Side-chain swaps in a minibinder against a Psychrobacter head-tail connector protein

The target was this head-tail connector protein sequence, possibly a single domain: MAWVTLEEVKHHLRYDDDANDATLTMFIAAADSAINRYIDKDTPATGHDDIKVAALMLVGYFDDNRNVDNTAPTNGNYLPQPVVALLYPYRTPVVT

The starting binder was an 87-residue miniprotein: SAQAMINFRQRLLPYLQQVLARPEGSSLPDLKQFLMFARLALRMLDRLKEDNPGDERVQREAEELMREFREVEREFERIIREVEAAQ

Predicted starting complex, target first:
Amino acid sequence: MAWVTLEEVKHHLRYDDDANDATLTMFIAAADSAINRYIDKDTPATGHDDIKVAALMLVGYFDDNRNVDNTAPTNGNYLPQPVVALLYPYRTPVVT
Amino acid sequence: SAQAMINFRQRLLPYLQQVLARPEGSSLPDLKQFLMFARLALRMLDRLKEDNPGDERVQREAEELMREFREVEREFERIIREVEAAQ
Repeated sequence: MAWVTLEEVKHHLRYDDDANDATLTMFIAAADSAINRYIDKDTPATGHDDIKVAALMLVGYFDDNRNVDNTAPTNGNYLPQPVVALLYPYRTPVVT
Repeated sequence: SAQAMINFRQRLLPYLQQVLARPEGSSLPDLKQFLMFARLALRMLDRLKEDNPGDERVQREAEELMREFREVEREFERIIREVEAAQ
């Protein structure tokens, strides 16, 4: 599932040209993948805006960490703890 | 949107404040990550104010949250400097 568009990301990160579109598109794909692995697939529409906020923050995090020394993994398997705090309501706790 | 302010007030800000209450439980890389997220929240709140210039509730609530996140940012910066100086 895709949570944010390139235009939304460019708006929030204040990009006004196309020079970074390919990089931002890659970050969006990574953010969507990481989020979709974390949240329940049946997330109600009422949670959609919360998830978009988390996606925008995660893309912003990736964008700030382009340098190899500071780069978080962009493979879609990693969520920073602050992003988890935003998404926690949309993950069903494992109860056994 | 207004949902972002609700999330920041109810989830992100309390989480970061809880970390600041026990900073010794966080590694230096984690503290730096938390600082980055405080700064990201400030950028999003600033953008929200720009997108809603005639909405006094948004202006007031976003400003209040930004003051809290600036305090959090300042605290993380101080702790990081102290940890780095101790190395």

The site centred on a hydrophobic patch formed by the target's Val53, Met57, Tyr61, Pro80, Pro82, Val83 and Leu86, bordered by Asp50, Asp64, His11, His12 and Arg14. The binder laid its first two helices across it. All structures and binding outcomes here were computed, and none was measured in the lab.

Design 1. Tryptophan in place of Phe8, leucine in place of Tyr15 and lysine in place of Phe34 appeared detrimental to predicted binding, compared with the starting binder. Trp8 kept the target's Val53 but lost Met57 and Leu86. Leu15 reached those residues but gave up the tyrosine's hydrogen bond to target Gln81, and Lys34 left target Pro82. Poorer aromatic packing probably contributed, and the starting binder remained the current lead.

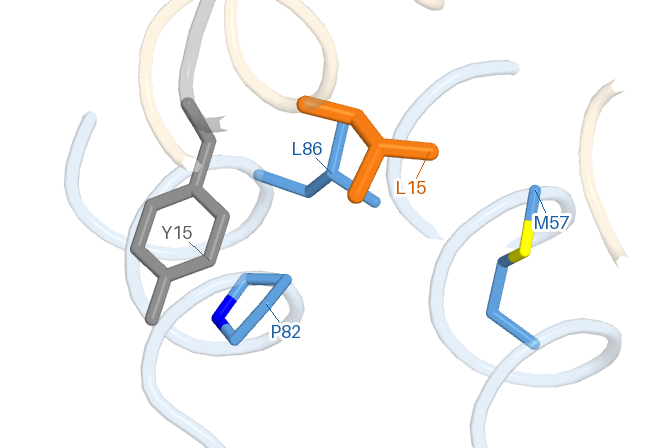
Leucine in place of Tyr15 near target Met57, Pro82 and Leu86, with the old binder laid onto the new pose (old side chain gray, new orange, target blue). Only one of the repeated predictions is pictured each time, with dashes for its possible hydrogen bonds; the discussion ignores those that don't recur across predictions.

Design 2. The form with leucine in place of Phe34 and isoleucine in place of Phe37 was predicted to grip the target far less tightly. No reliable binding arrangement emerged. Phe34 had touched the target's Pro82, while Phe37 had lain among Met57, Tyr61, Pro80, Pro82 and Val83. Smaller aliphatic side chains may have underfilled that surface.

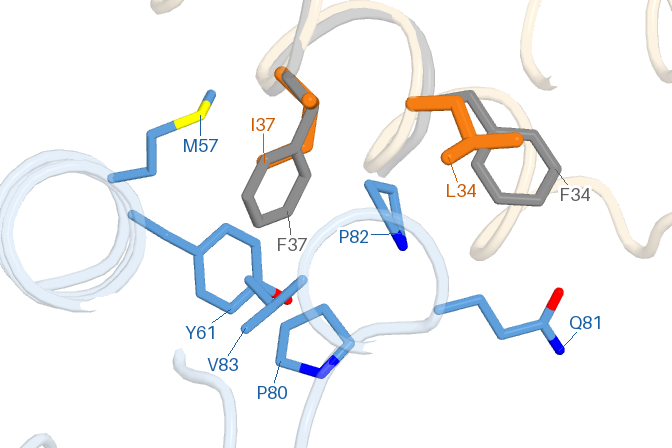
Isoleucine in place of Phe37 and leucine in place of Phe34, laid onto the earlier pose near target Met57, Tyr61 and Pro82.

Design 3. The computed binding call for alanine in place of Leu12 was a large loss. Leu12 had rested against the target's Pro82, and without it the complex could not be placed with confidence. So modest a contact hardly explained the result, and the leucine may also have supported neighbouring binder side chains.

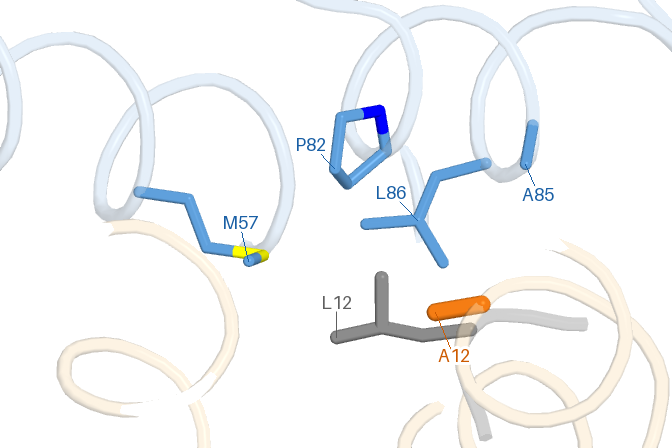
Alanine in place of Leu12, with target Met57, Pro82, Ala85 and Leu86.

Design 4. The predicted effect of methionine in place of Phe8 was about neutral. The ring had covered the target's Val53, Met57 and Leu86, whereas methionine only grazed Met57. The position evidently tolerated a flexible hydrophobic side chain, but the swap was not kept.

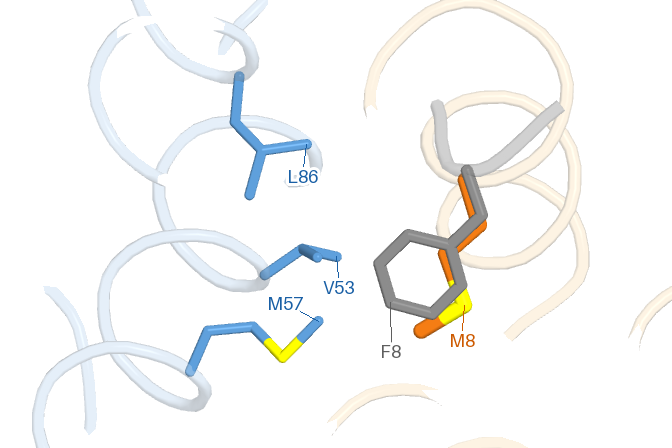
Methionine in place of Phe8, with target Val53, Met57 and Leu86.

Design 5. Histidine in place of Met5 and tyrosine in place of Asp30 appeared beneficial to predicted binding, and this became the current lead. Neither old residue had steadily touched the target, nor did His5, and Tyr30 only brushed target Tyr78. The binder's Arg11 gained a hydrogen bond to the backbone of target Leu86, while its Asn7 lost one to target Asp50. These contacts did not clearly explain the gain.

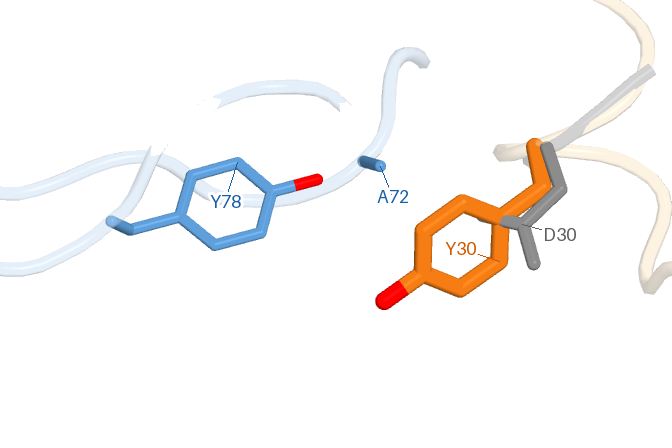
Tyrosine in place of Asp30, with target Ala72 and Tyr78.

Design 6. The form with serine in place of Asn7 was modelled as gripping more tightly, and became the current lead. Asparagine had pressed against the target's Asp50, whereas serine just skimmed Asp50, Val53 and Leu86. The binder's Leu40 gained contact with target Met57 as Leu12 lost it. A smaller side chain may have let the helices settle more comfortably.

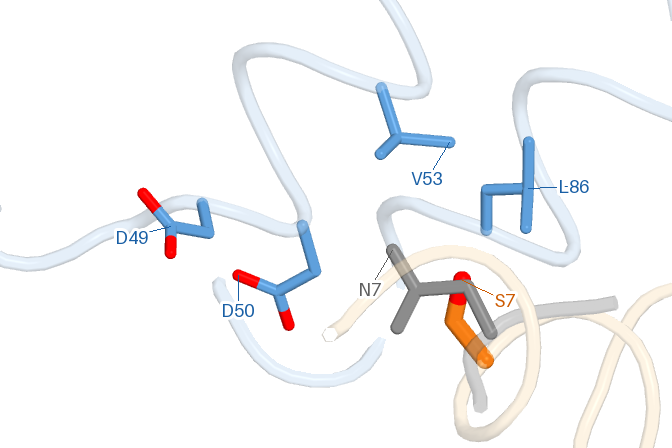
Serine in place of Asn7, with target Asp49, Asp50, Val53 and Leu86.

Design 7. The predicted binding call for serine in place of Met36 and asparagine in place of Arg47 was essentially no change, so the current lead stayed. Arg47 had hydrogen-bonded to the backbone of target His11 but sat near the like-charged target Arg14. Asn47 bonded to Arg14 and the His12 backbone, and the binder's Asp51 gained a salt bridge to Arg14. Ser36 kept target Tyr61 but lost Asp64 and Asn65, possibly offsetting the relief of repulsion.

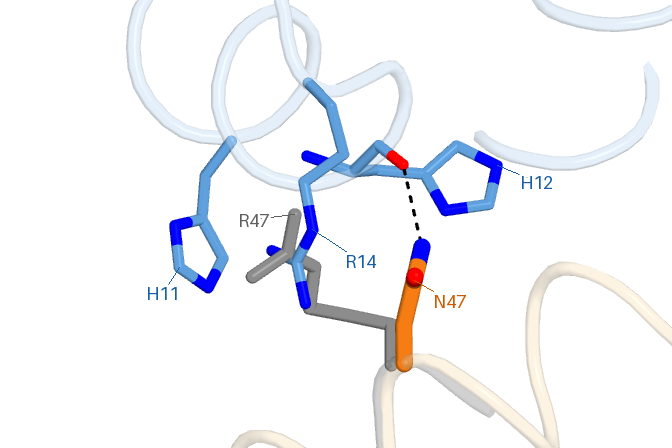
Asparagine in place of Arg47, with target His11, His12 and Arg14.

Design 8. The computed effect of histidine in place of Ser26, serine in place of Met36 and asparagine in place of Arg47 was roughly neutral. Positions 36 and 47 made the same contacts as in design 7, and loop position 26 had no steady target contact with either side chain. The histidine seemed to add little, and none of the swaps was kept.

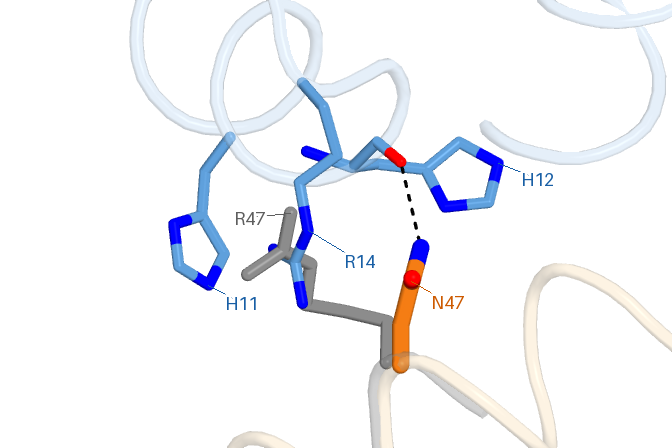
Asparagine in place of Arg47 in this design, beside target His11, His12 and Arg14.

Design 9. Methionine in place of Leu40 and glutamate in place of Arg43 appeared strongly detrimental to predicted binding. The model found no dependable complex. Leu40 had fitted against the target's Met57, Gly60 and Tyr61, and Arg43 had formed a salt bridge with target Asp64. Glutamate would set acid against acid, a plausible cause, although the methionine could also have contributed.

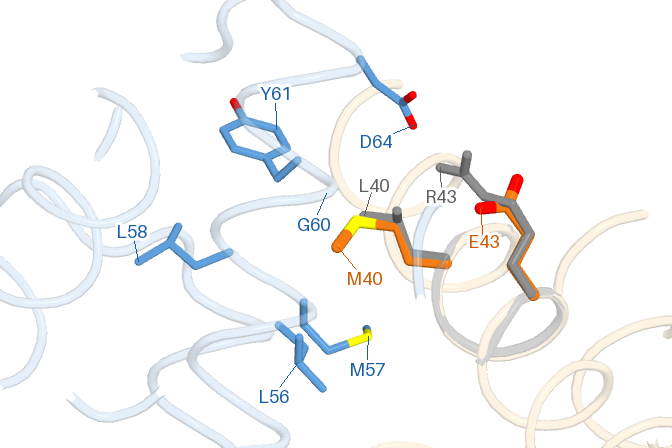
Methionine in place of Leu40 and glutamate in place of Arg43, laid onto the earlier pose near target Met57, Gly60, Tyr61 and Asp64.

Design 10. The form with arginine in place of Tyr30 and tyrosine in place of Arg43 was expected to grip far less tightly. Its position on the target was uncertain. Tyr30 had no steady contact in the current lead, so suspicion fell on losing the salt bridge to target Asp64, as in design 9. Neither design isolated position 43.

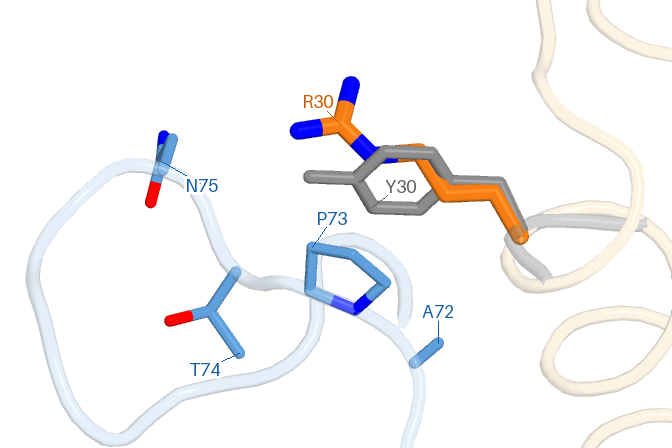
Arginine in place of Tyr30, laid onto the earlier pose near target Ala72, Pro73, Thr74 and Asn75.

Design 11. The modelled binding call for alanine in place of Ser7, asparagine in place of Phe37 and lysine in place of Arg47 was a large loss. No credible pose remained. Ser7 had made only glancing contact, and lysine preserved the charge near target Arg14. The likeliest cause was exchanging Phe37 for a small polar amide in the middle of the hydrophobic patch.

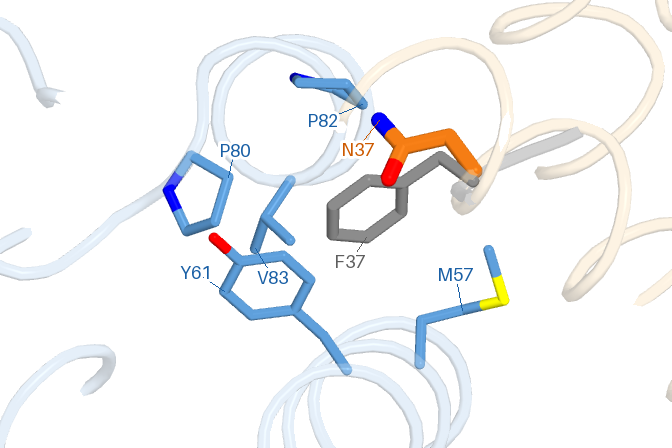
Asparagine in place of Phe37, laid onto the earlier pose near target Met57, Tyr61, Pro80, Pro82 and Val83.

Design 12. The predicted effect of glutamine in place of Tyr15, glutamine in place of Leu16 and serine in place of Leu40 was strongly negative. The binder could not be reliably positioned. Tyr15 had covered the target's Gln81, Pro82 and Ala85, Leu16 had grazed Pro82, and Leu40 had lain over Met57, Gly60 and Tyr61. Polar replacements probably stripped too much hydrophobic surface from both helices.

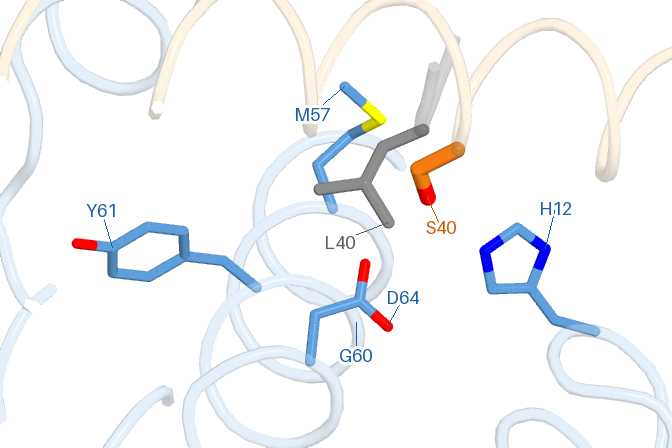
Serine in place of Leu40, laid onto the earlier pose near target Met57, Gly60 and Tyr61.

Design 13. Alanine in place of Pro14, isoleucine in place of Leu42 and asparagine in place of Arg47 appeared beneficial to predicted binding, and this became the current lead. Asn47 again removed the like charge near target Arg14 and hydrogen-bonded to it and the His12 backbone, this time with Met36 intact. Positions 14 and 42 had no steady target contact before or after. Removing proline may have regularised the first helix, where His5 gained contact with target Val53 and Phe8 with Ala54. Credit could not be divided among the swaps.

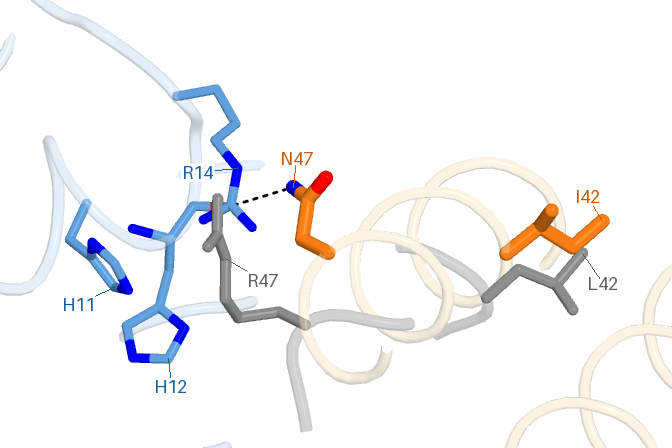
Asparagine in place of Arg47 and isoleucine in place of Leu42, with target His11, His12 and Arg14.

Design 14. The form with asparagine in place of Phe8, tyrosine in place of Phe34 and leucine in place of Glu50 was predicted to grip less tightly. Asn8 lost the target's Ala54 and Met57, and Tyr34 kept Pro82 but lost Gln81. Leu50 touched target Arg14 but could not replace the glutamate's salt bridge, and the binder's Arg11 lost its bridge to target Asp50. Both packing and charge pairing may have mattered.

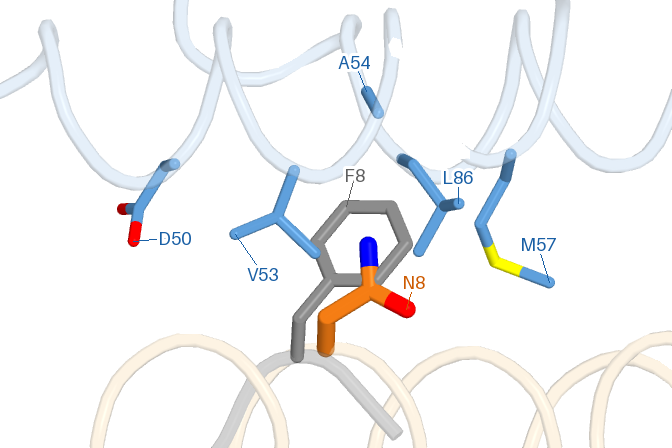
Asparagine in place of Phe8, with target Val53, Ala54, Met57 and Leu86.

Design 15. The computed binding call for aspartate in place of Asn47 and histidine in place of Asp51 was a large loss. The binder shifted, and neither new residue held steady contact with the target. Gone were Asn47's hydrogen bonds to target His12 and Arg14, and Asp51's hydrogen bond to His11 and salt bridge to Arg14. This polar network may have helped fix the binder's position.

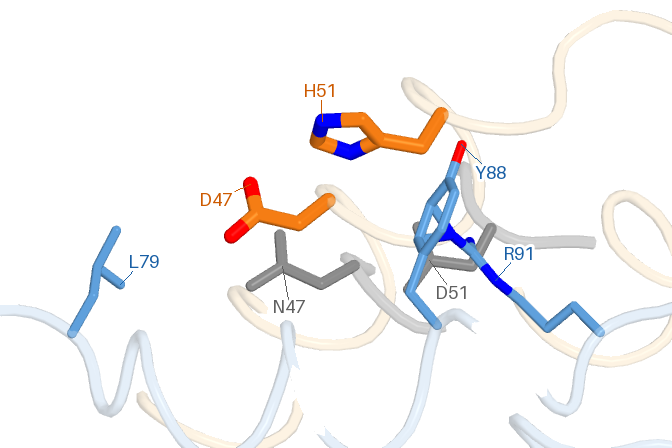
Aspartate in place of Asn47 and histidine in place of Asp51, with the old binder laid onto the new pose and target Leu79, Tyr88 and Arg91 drawn.

Design 16. The predicted effect of tyrosine in place of Phe37 was strongly negative. One added hydroxyl left no trustworthy complex. The pocket formed by the target's Met57, Tyr61, Pro80, Pro82 and Val83 probably had neither room nor a hydrogen-bond partner for it. Alongside designs 2 and 11, this suggested a close fit to phenylalanine.

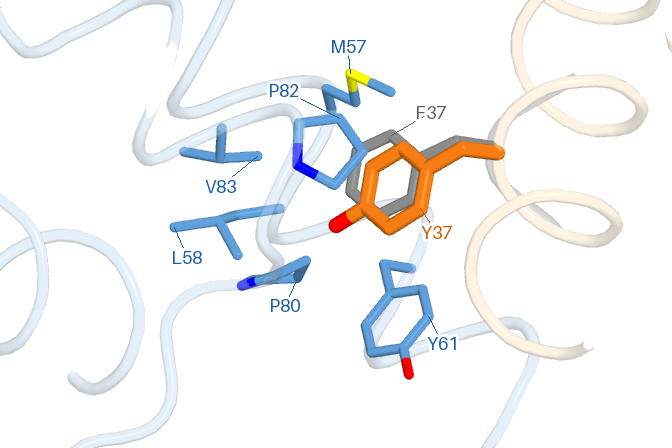
Tyrosine in place of Phe37, with target Met57, Tyr61, Pro80, Pro82 and Val83.

Design 17. Tyrosine in place of Gln33, valine in place of Phe37 and tyrosine in place of Leu40 appeared strongly detrimental to predicted binding. Again no convincing arrangement emerged. Gln33 had hydrogen-bonded to the target's Tyr61 and Gln81 backbone. Valine probably underfilled the Phe37 pocket, while Tyr40 may have crowded the surface over target Gly60.

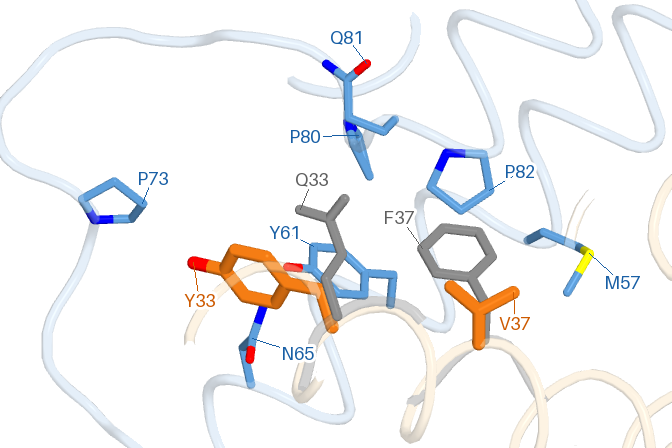
Tyrosine in place of Gln33 and valine in place of Phe37, laid onto the earlier pose near target Met57, Tyr61, Pro80 and Gln81.

Design 13 was the best overall, with a confidently modelled interface and far better predicted binding than the start. It carried His5, Ser7, Ala14, Tyr30, Ile42 and Asn47.

Its sequence was: SAQAHISFRQRLLAYLQQVLARPEGSSLPYLKQFLMFARLAIRMLDNLKEDNPGDERVQREAEELMREFREVEREFERIIREVEAAQ

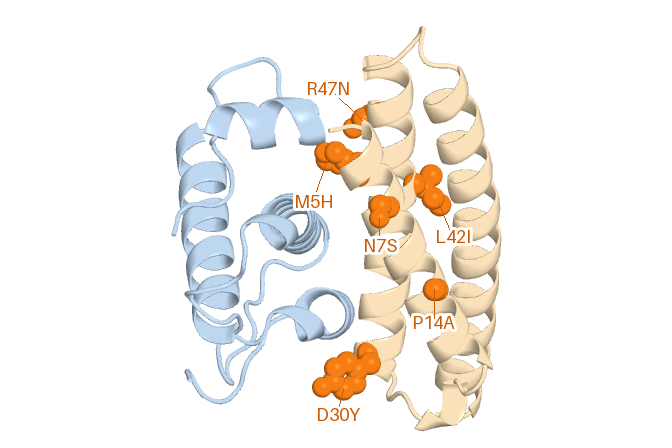
The whole final complex, with the target pale blue, the binder pale orange and side chains that differ from the start as orange spheres.

The predictions favored a closely fitted hydrophobic centre. Single swaps gave the clearest evidence: binder position 37 needed phenylalanine rather than tyrosine, position 12 leucine rather than alanine, and position 7 did better with serine than asparagine. Position 8, facing target Val53 and Met57, accepted phenylalanine or methionine. Combined swaps gave weaker support for keeping the binder's Tyr15 and Phe34 over target Pro82, and Leu40 over Gly60.

At the rim, the predictions favored complementary polar groups: the binder's Arg11 against target Asp50, Arg43 against Asp64, Gln33 against Tyr61, and a neutral Asn47 with acidic Glu50 and Asp51 around His11, His12 and Arg14. They argued against shrinking Leu12, putting polar side chains on the hydrophobic patch, breaking the rim's salt bridges and, above all, replacing Phe37.